A binder for the oxidative damage protection protein of Acidiferrobacter faces a chemically mixed site. The target's helices and loops place aliphatic, aromatic and proline side chains beside charges, amides and exposed backbone, so the binder must cover nonpolar surface without stranding polar groups away from water.

Target sequence: MVQCRVLKRSAPGLERPPYPGELGQRIYDEVSQEAWRQWLDQLSVLMNDHHLNTADPDSQNDIEAMMRAFLFEGRPPVVKAAGGKK

Starting design, a 93-residue helical minibinder: SKDEEFVNAVKEIKEIYDKMPKDSKLAKNVGKLVKEVLKLMKKVKIKGVDEDLLNWLLRMLKAIKSGKMSNKEILMDLILALIVILKYLESLQ

Backbone model:
Amino acid sequence: MVQCRVLKRSAPGLERPPYPGELGQRIYDEVSQEAWRQWLDQLSVLMNDHHLNTADPDSQNDIEAMMRAFLFEGRPPVVKAAGGKK
Amino acid sequence: SKDEEFVNAVKEIKEIYDKMPKDSKLAKNVGKLVKEVLKLMKKVKIKGVDEDLLNWLLRMLKAIKSGKMSNKEILMDLILALIVILKYLESLQ
Repeated sequence: MVQCRVLKRSAPGLERPPYPGELGQRIYDEVSQEAWRQWLDQLSVLMNDHHLNTADPDSQNDIEAMMRAFLFEGRPPVVKAAGGKK
Repeated sequence: SKDEEFVNAVKEIKEIYDKMPKDSKLAKNVGKLVKEVLKLMKKVKIKGVDEDLLNWLLRMLKAIKSGKMSNKEILMDLILALIVILKYLESLQ
């Protein structure tokens, strides 16, 4: 059980850190299993719709920033410049 | 050694990816990352592997092999792992 920052209540925690390093430990301590699943769903939508170049260092840093914003700041992931329908 | 375990973990990631369906955008993204990781692995000498990274990779691989994860969940874990591996390898250049 963790005090989940995303759900704002006590919820079942992850079995282990879902990301390496200090960020992974913070997620393990503060983010529930359900909240992590919600983040992964959002990330998969972004990758499918916005064609992020994940091999590019700028895109890698953007993914971590979106992760922190979603999990700790209550913000949905946002790709820079709105993806046009055009 | 930790360096050898890291190399073996990357090989295992490739083996897992090779057995997965390749027809989704997520799978194609993983494929691009696998190619870049393997390219850098040939260019750099793996030395002084971060223990936190290695331990995380080994536990991720154990979870994938448990058979309890969907293909989408596996692909998402592989994406995160490969991104972190690339950052590590780029730091060695």

All structures and binding outcomes here are computed predictions, not measurements. Each mutant is built on and compared with the working design, the best sequence up to that point.

## Mutant 1: K72->F

K72, on binder helix 4, forms a salt bridge with target D41. The predicted effect of K72->F is a probable gain in affinity. The ring gives up that bridge and lies against target R37, L40 and S44, while elsewhere binder A63 reaches target R16 and binder K87 hydrogen-bonds to target N61. Covering this helical surface appears to be worth more than an exposed ion pair. The mutant becomes the working design.

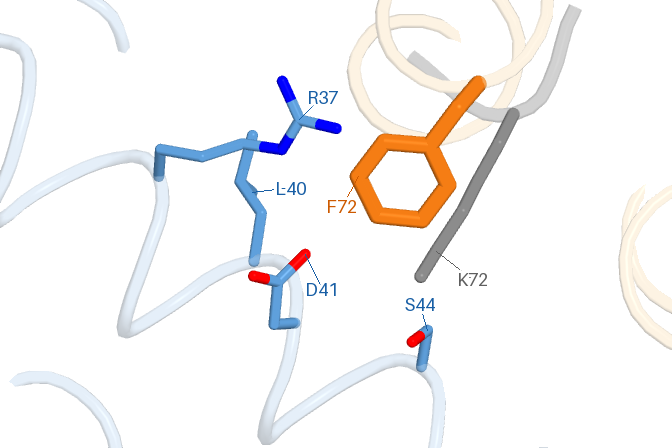
K72->F, with the old side chain in gray, the new one in orange, and target R37, L40, D41 and S44 in blue. The close-ups each come from a single predicted structure, whose polar contacts are dashed; the text follows the consensus of the predictions, so the two can differ.

## Mutant 2: N29->S

N29, on binder helix 2, rests against target M47. Once N29->S is made, the binder is expected to hold the target about as tightly as the working design does. The shorter serine only grazes M47, which suggests that this contact contributes little on its own. N29 is retained.

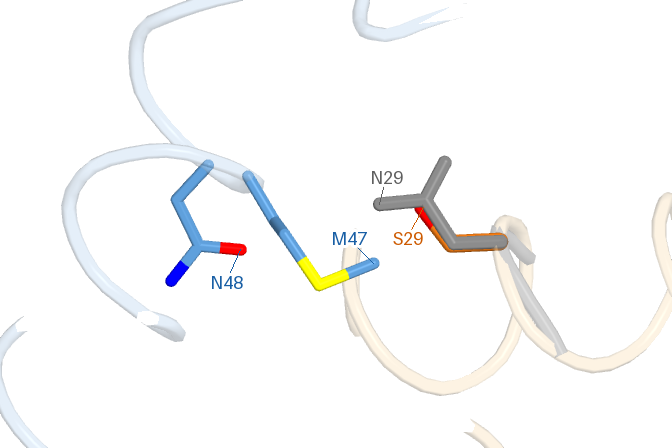
N29->S beside target M47 and N48.

## Mutant 3: L80->V

L80, in the middle of binder helix 4, contacts target Y19 and W36. If tested, L80->V is predicted to come out behind the working design. Valine keeps Y19 but loses W36, probably because it is too short to span both aromatic residues. L80 stays.

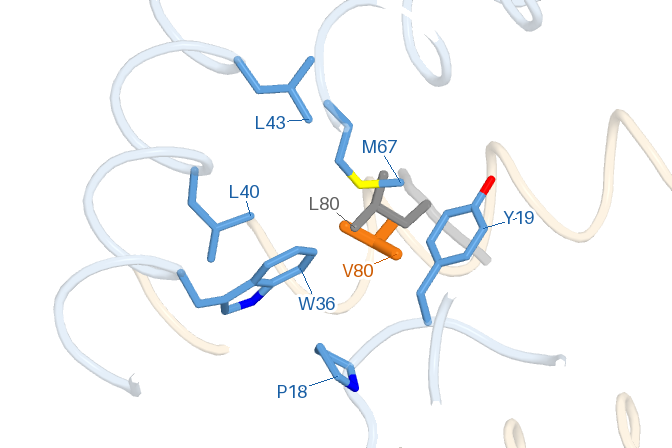
L80->V among target P18, Y19, W36, L40, L43 and M67.

## Mutant 4: D77->I/K87->L

On binder helix 4, D77 pairs with target R16, and K87 lies against target Q60 while hydrogen-bonding to N61. The binder is altered by D77->I/K87->L, and its modelled grip is greatly loosened. No reliable bound arrangement emerges, so the new contacts cannot be described. Depriving polar target groups of their partners is a plausible cause, but neither mutation can be blamed alone. Both are dropped.

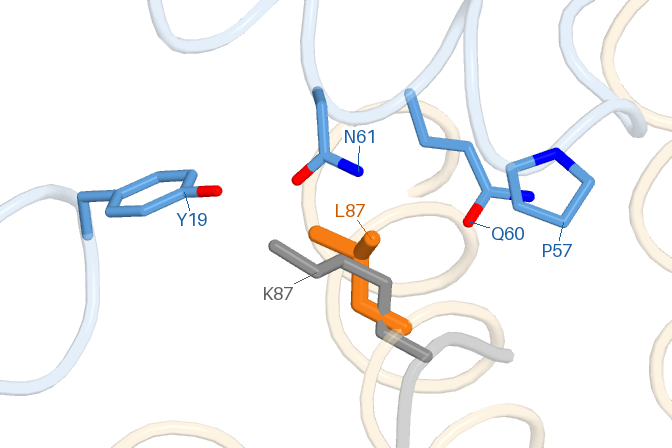
K87->L with target Y19, P57, Q60 and N61.

## Mutant 5: M76->F/L86->F

On binder helix 4, M76 sits against target L40, L43 and S44, whereas L86 only skims target T54, A55 and Q60. The computed reading of M76->F/L86->F is a probable loss in affinity. F76 keeps the same partners, F86 brushes only Q60, and binder F72 loses target L40. A rigid ring at 76 may crowd its neighbor, although the pairing leaves this uncertain. Despite contacts gained on binder helices 2 and 3, the mutant is set aside.

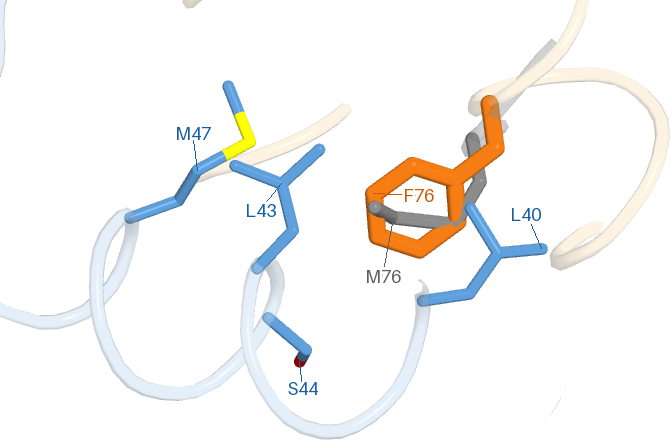
M76->F against target L40, L43, S44 and M47.

## Mutant 6: F72->H/L86->H

Binder F72 covers target R37, L40 and S44, while binder L86 lies at the margin of the site. With F72->H/L86->H in place, the binder is predicted to grip more loosely than the working design. H86 gains contact with target A55 and a hydrogen bond to Q60, but H72 hardly reaches target D41 and S44. The lost packing at 72 likely outweighs these gains, and neither histidine is kept.

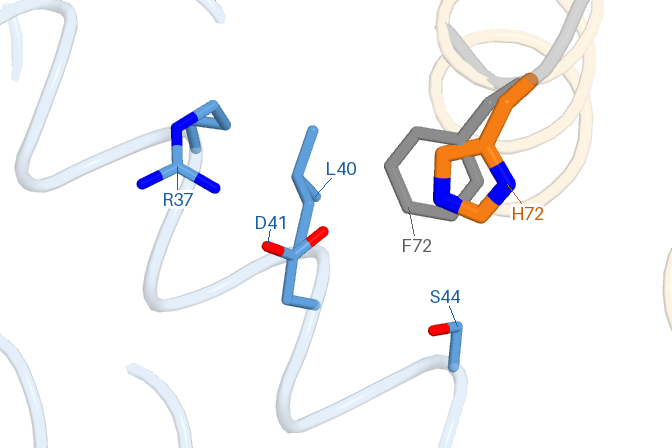
F72->H near target R37, L40, D41 and S44.

## Mutant 7: M76->L/E90->Q

Binder M76 contacts target L40, L43 and S44, and E90, near the end of binder helix 4, lightly touches target A55, P57 and Q60. In a test, M76->L/E90->Q would be expected to trail the working design. Both new residues keep their predecessors' neighbors, so the contacts do not explain the decline. The working design is unchanged.

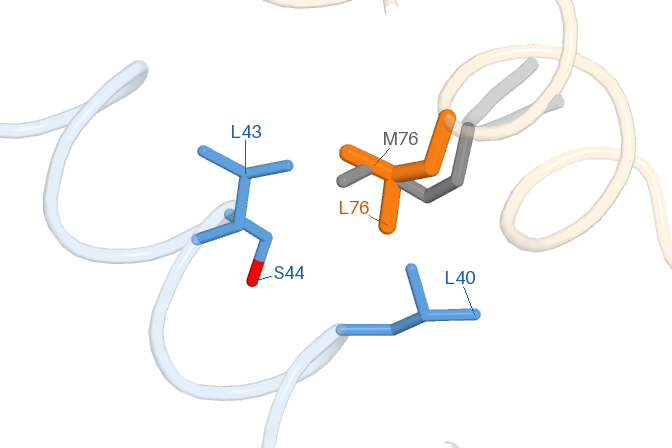
M76->L beside target L40, L43 and S44.

## Mutant 8: I83->H

I83, on binder helix 4, lies against target T54 and Q60. Altering the binder by I83->H leaves its predicted grip about as it was. Histidine contacts target I63 instead, apparently trading one patch of surface for another of similar value. I83 is retained.

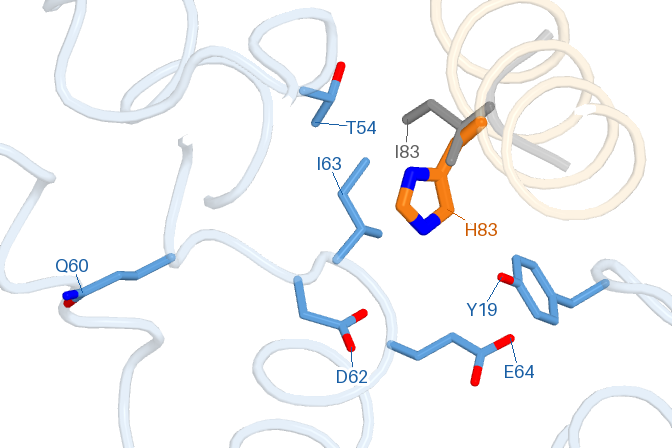
I83->H among target Y19, T54, Q60, D62, I63 and E64.

## Mutant 9: L26->I

L26, on binder helix 2, makes glancing contact with target S44 and N48. The prediction for L26->I is probably no real difference in affinity. Isoleucine settles more closely on S44, but exchanging similar aliphatic residues here seems to matter little. L26 stays.

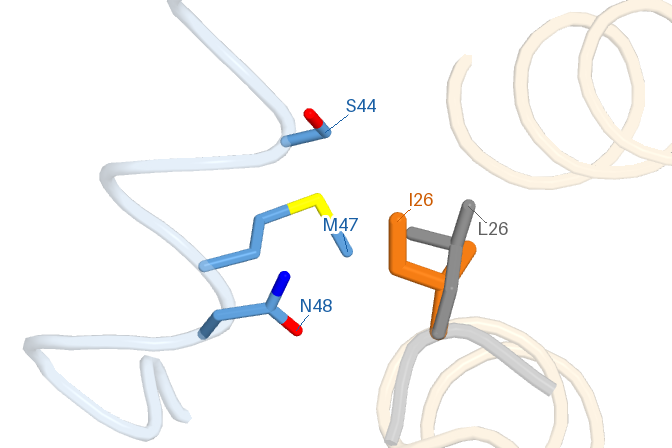
L26->I near target S44, M47 and N48.

## Mutant 10: L33->Q/W56->Y

L33, on binder helix 2, touches target T54. W56, on binder helix 3, covers target P18, Y19 and P20 and hydrogen-bonds to the P17 backbone. Once L33->Q/W56->Y is made, the binder is expected to grip more tightly than the working design.

Q33 contacts target T54 and A55 and hydrogen-bonds to both the side chain and backbone of T54, as binder N29 now does too. Y56 loses the P17 bond but still covers the loop, and binder L26 meets target M47. The polar network around T54 is a likely source of the gain, although neither mutation is tested alone. Both enter the working design.

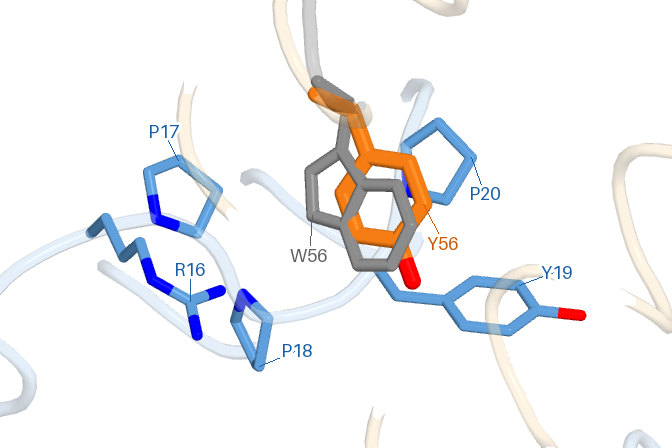
W56->Y along target R16, P17, P18, Y19 and P20.

## Mutant 11: M76->H

Binder M76 still rests on target L40, L43 and S44. If tested, M76->H is predicted to fall behind the working design. Histidine contacts L40 and hydrogen-bonds to its backbone but loses L43 and S44. Together with the paired mutants carrying phenylalanine and leucine, this suggests that a flexible, unbranched nonpolar chain fits best. M76 is kept.

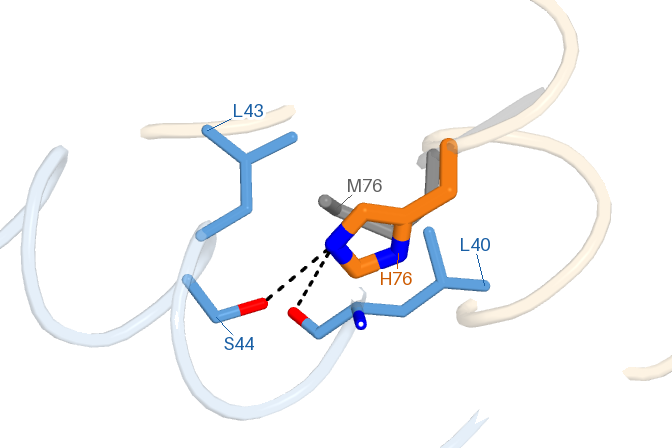
M76->H with target L40, L43 and S44.

## Mutant 12: M60->W/K87->S

M60, on binder helix 3, grazes target R16. Binder K87 contacts target Q60, hydrogen-bonds to N61 and forms a salt bridge with E64. The change M60->W/K87->S loosens the modelled grip. Tryptophan engages R16 no better, and serine retains only a faint contact with Q60. Losing lysine's polar interactions is the likelier cause, though a cost from tryptophan cannot be excluded. Neither mutation is carried forward.

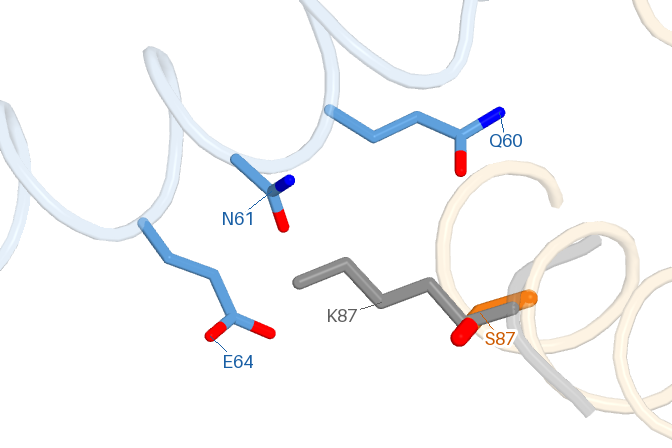
K87->S facing target Q60, N61 and E64.

## Mutant 13: K25->E/E90->R

K25, on binder helix 2, lies against target N48 and hydrogen-bonds to its backbone, while binder E90 scarcely reaches target A55, P57 and Q60. The computed reading of K25->E/E90->R is a probable gain in affinity. E25 stays against N48 without the hydrogen bond. R90 rests on P57 and hydrogen-bonds to Q60 and the A55 backbone. Arginine's reach and donor groups plausibly account for the gain, but its effect is not isolated. The pair joins the working design.

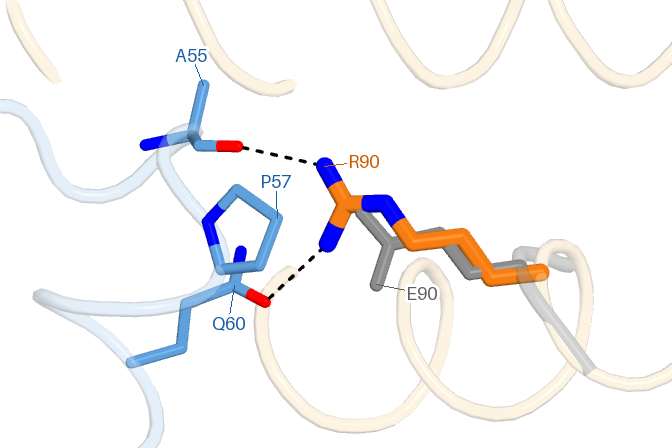
E90->R beside target A55, P57 and Q60.

## Mutant 14: F72->I/E73->R

Binder F72 covers target R37, L40 and S44, and its neighbor E73 forms a salt bridge with target R37. After F72->I/E73->R, the binder is predicted to hold the target more loosely than the working design does. I72 makes no lasting contact. R73 touches target L40 but forfeits the bridge and brings a positive charge close to target R16. Lost packing and repulsion may both contribute, and the mutant is dropped.

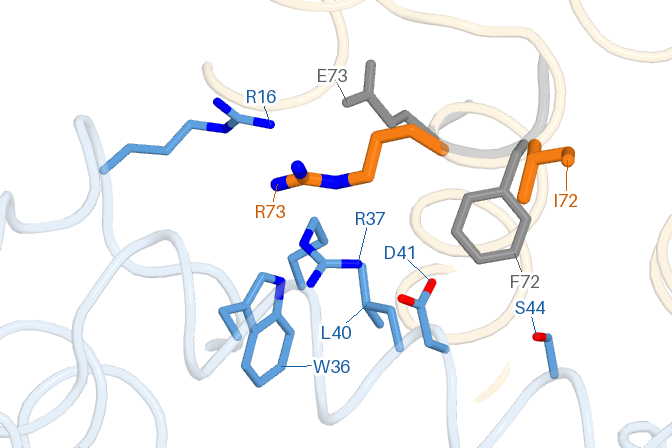
F72->I/E73->R with target R16, W36, R37, L40, D41 and S44.

## Mutant 15: N29->E/F72->N

Binder N29 now contacts target M47 and T54, hydrogen-bonding to the L52 and T54 backbones and the T54 side chain. Binder F72 lies on target R37, L40 and S44. If tested, N29->E/F72->N is expected to come out far behind the working design.

E29 still bonds to T54 but loses L52, and N72 has no stable partner. Binder Q33 also loses its bond to the target T54 side chain, binder D52 its bond to the target G21 backbone, and binder D77 its bridge to target R16. Such scattered losses suggest that the pair disturbs how the whole binder sits. Neither mutation is kept.

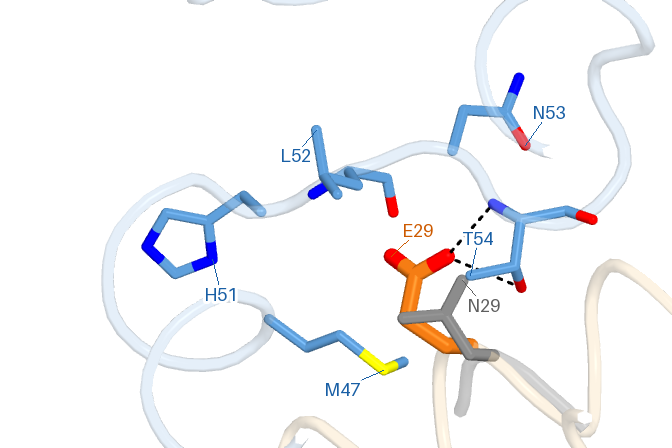
N29->E near target M47, H51, L52, N53 and T54.

## Mutant 16: Y56->L

Binder Y56 lies across target P18, Y19 and P20. The binder is altered by Y56->L, and its predicted grip is thereby loosened. Leucine touches the same residues, so the contacts alone give no explanation. The flat rings of tyrosine and tryptophan may stack on the prolines better than a branched chain can. Y56 stays.

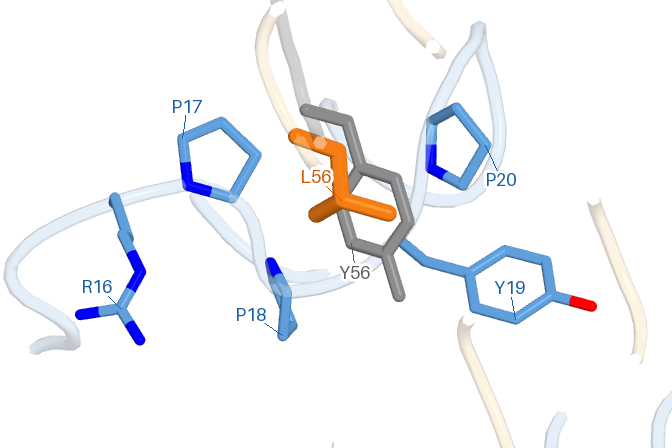
Y56->L along target R16, P17, P18, Y19 and P20.

## Mutant 17: I83->A

Binder I83 now sits against target Q60 and I63. The predicted effect of I83->A is a probable loss in affinity. Alanine hardly reaches either residue. Some contacts form elsewhere, but binder N29 loses its bond to target L52 and binder K87 its bridge to target E64. Since histidine is tolerated in an earlier background, the position seems to need bulk more than a strictly aliphatic chain. I83 is retained.

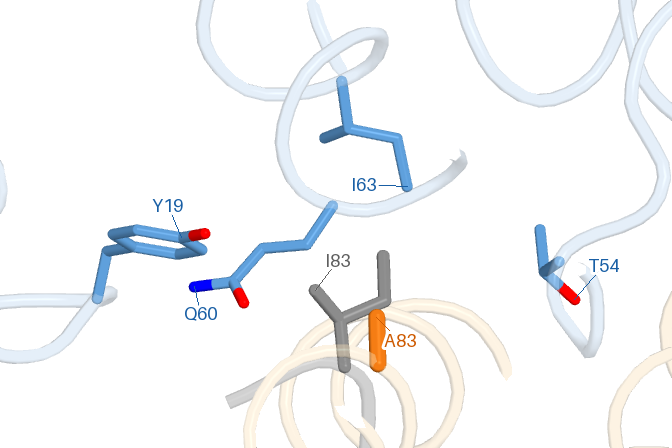
I83->A among target Y19, T54, Q60 and I63.

## Mutant 18: A63->K/R90->K

Binder A63, on helix 3, contacts target R16, while binder R90 rests on target P57 and bonds to A55 and Q60. Once A63->K/R90->K is made, the binder is expected to grip more loosely than the working design. K90 keeps P57 but loses the hydrogen bonds, and K63 finds no consistent partner. Target R16 loses its bridge to binder D77 and lies near the like charge of binder R59. Either site could be responsible, and the mutant is set aside.

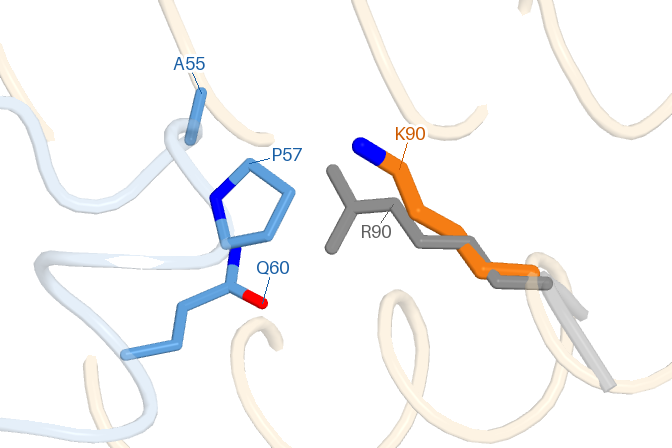
R90->K beside target A55, P57 and Q60.

## The final design and the target's preferences

The best design overall is mutant 13, which carries K25->E/L33->Q/W56->Y/K72->F/E90->R and is predicted to bind far better than the starting design.

Final sequence: SKDEEFVNAVKEIKEIYDKMPKDSELAKNVGKQVKEVLKLMKKVKIKGVDEDLLNYLLRMLKAIKSGKMSNFEILMDLILALIVILKYLRSLQ

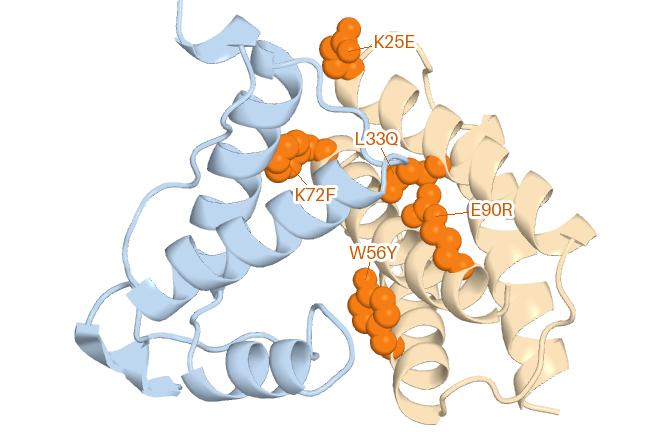
The final complex, with the target in pale blue, the binder in pale orange, and side chains that differ from the start as orange spheres.

The predictions favor a nonpolar core along binder helix 4. It has phenylalanine at 72 over target R37, L40 and S44, flexible methionine at 76 against target L40, L43 and S44, leucine at 80 reaching target Y19 and W36, and a bulky residue at 83 near target Q60 and I63. Binder I79 and V84 extend this surface but are not varied. On helix 3, an aromatic residue at 56 is favored over the target's proline-rich loop.

Around that core, the favored designs supply matched polar partners, although the evidence comes mostly from paired mutations. Binder amides at 29 and 33 bond to target T54, acids at 73 and 77 pair with target R37 and R16, lysine at 87 meets target N61 and E64, and arginine at 90 bonds to target A55 and Q60. The predictions disfavor smaller side chains at 80 and 83, leucine at 56, the replacements tried for F72 and M76, and combinations that strip away these polar partners or add positive charge near target R16.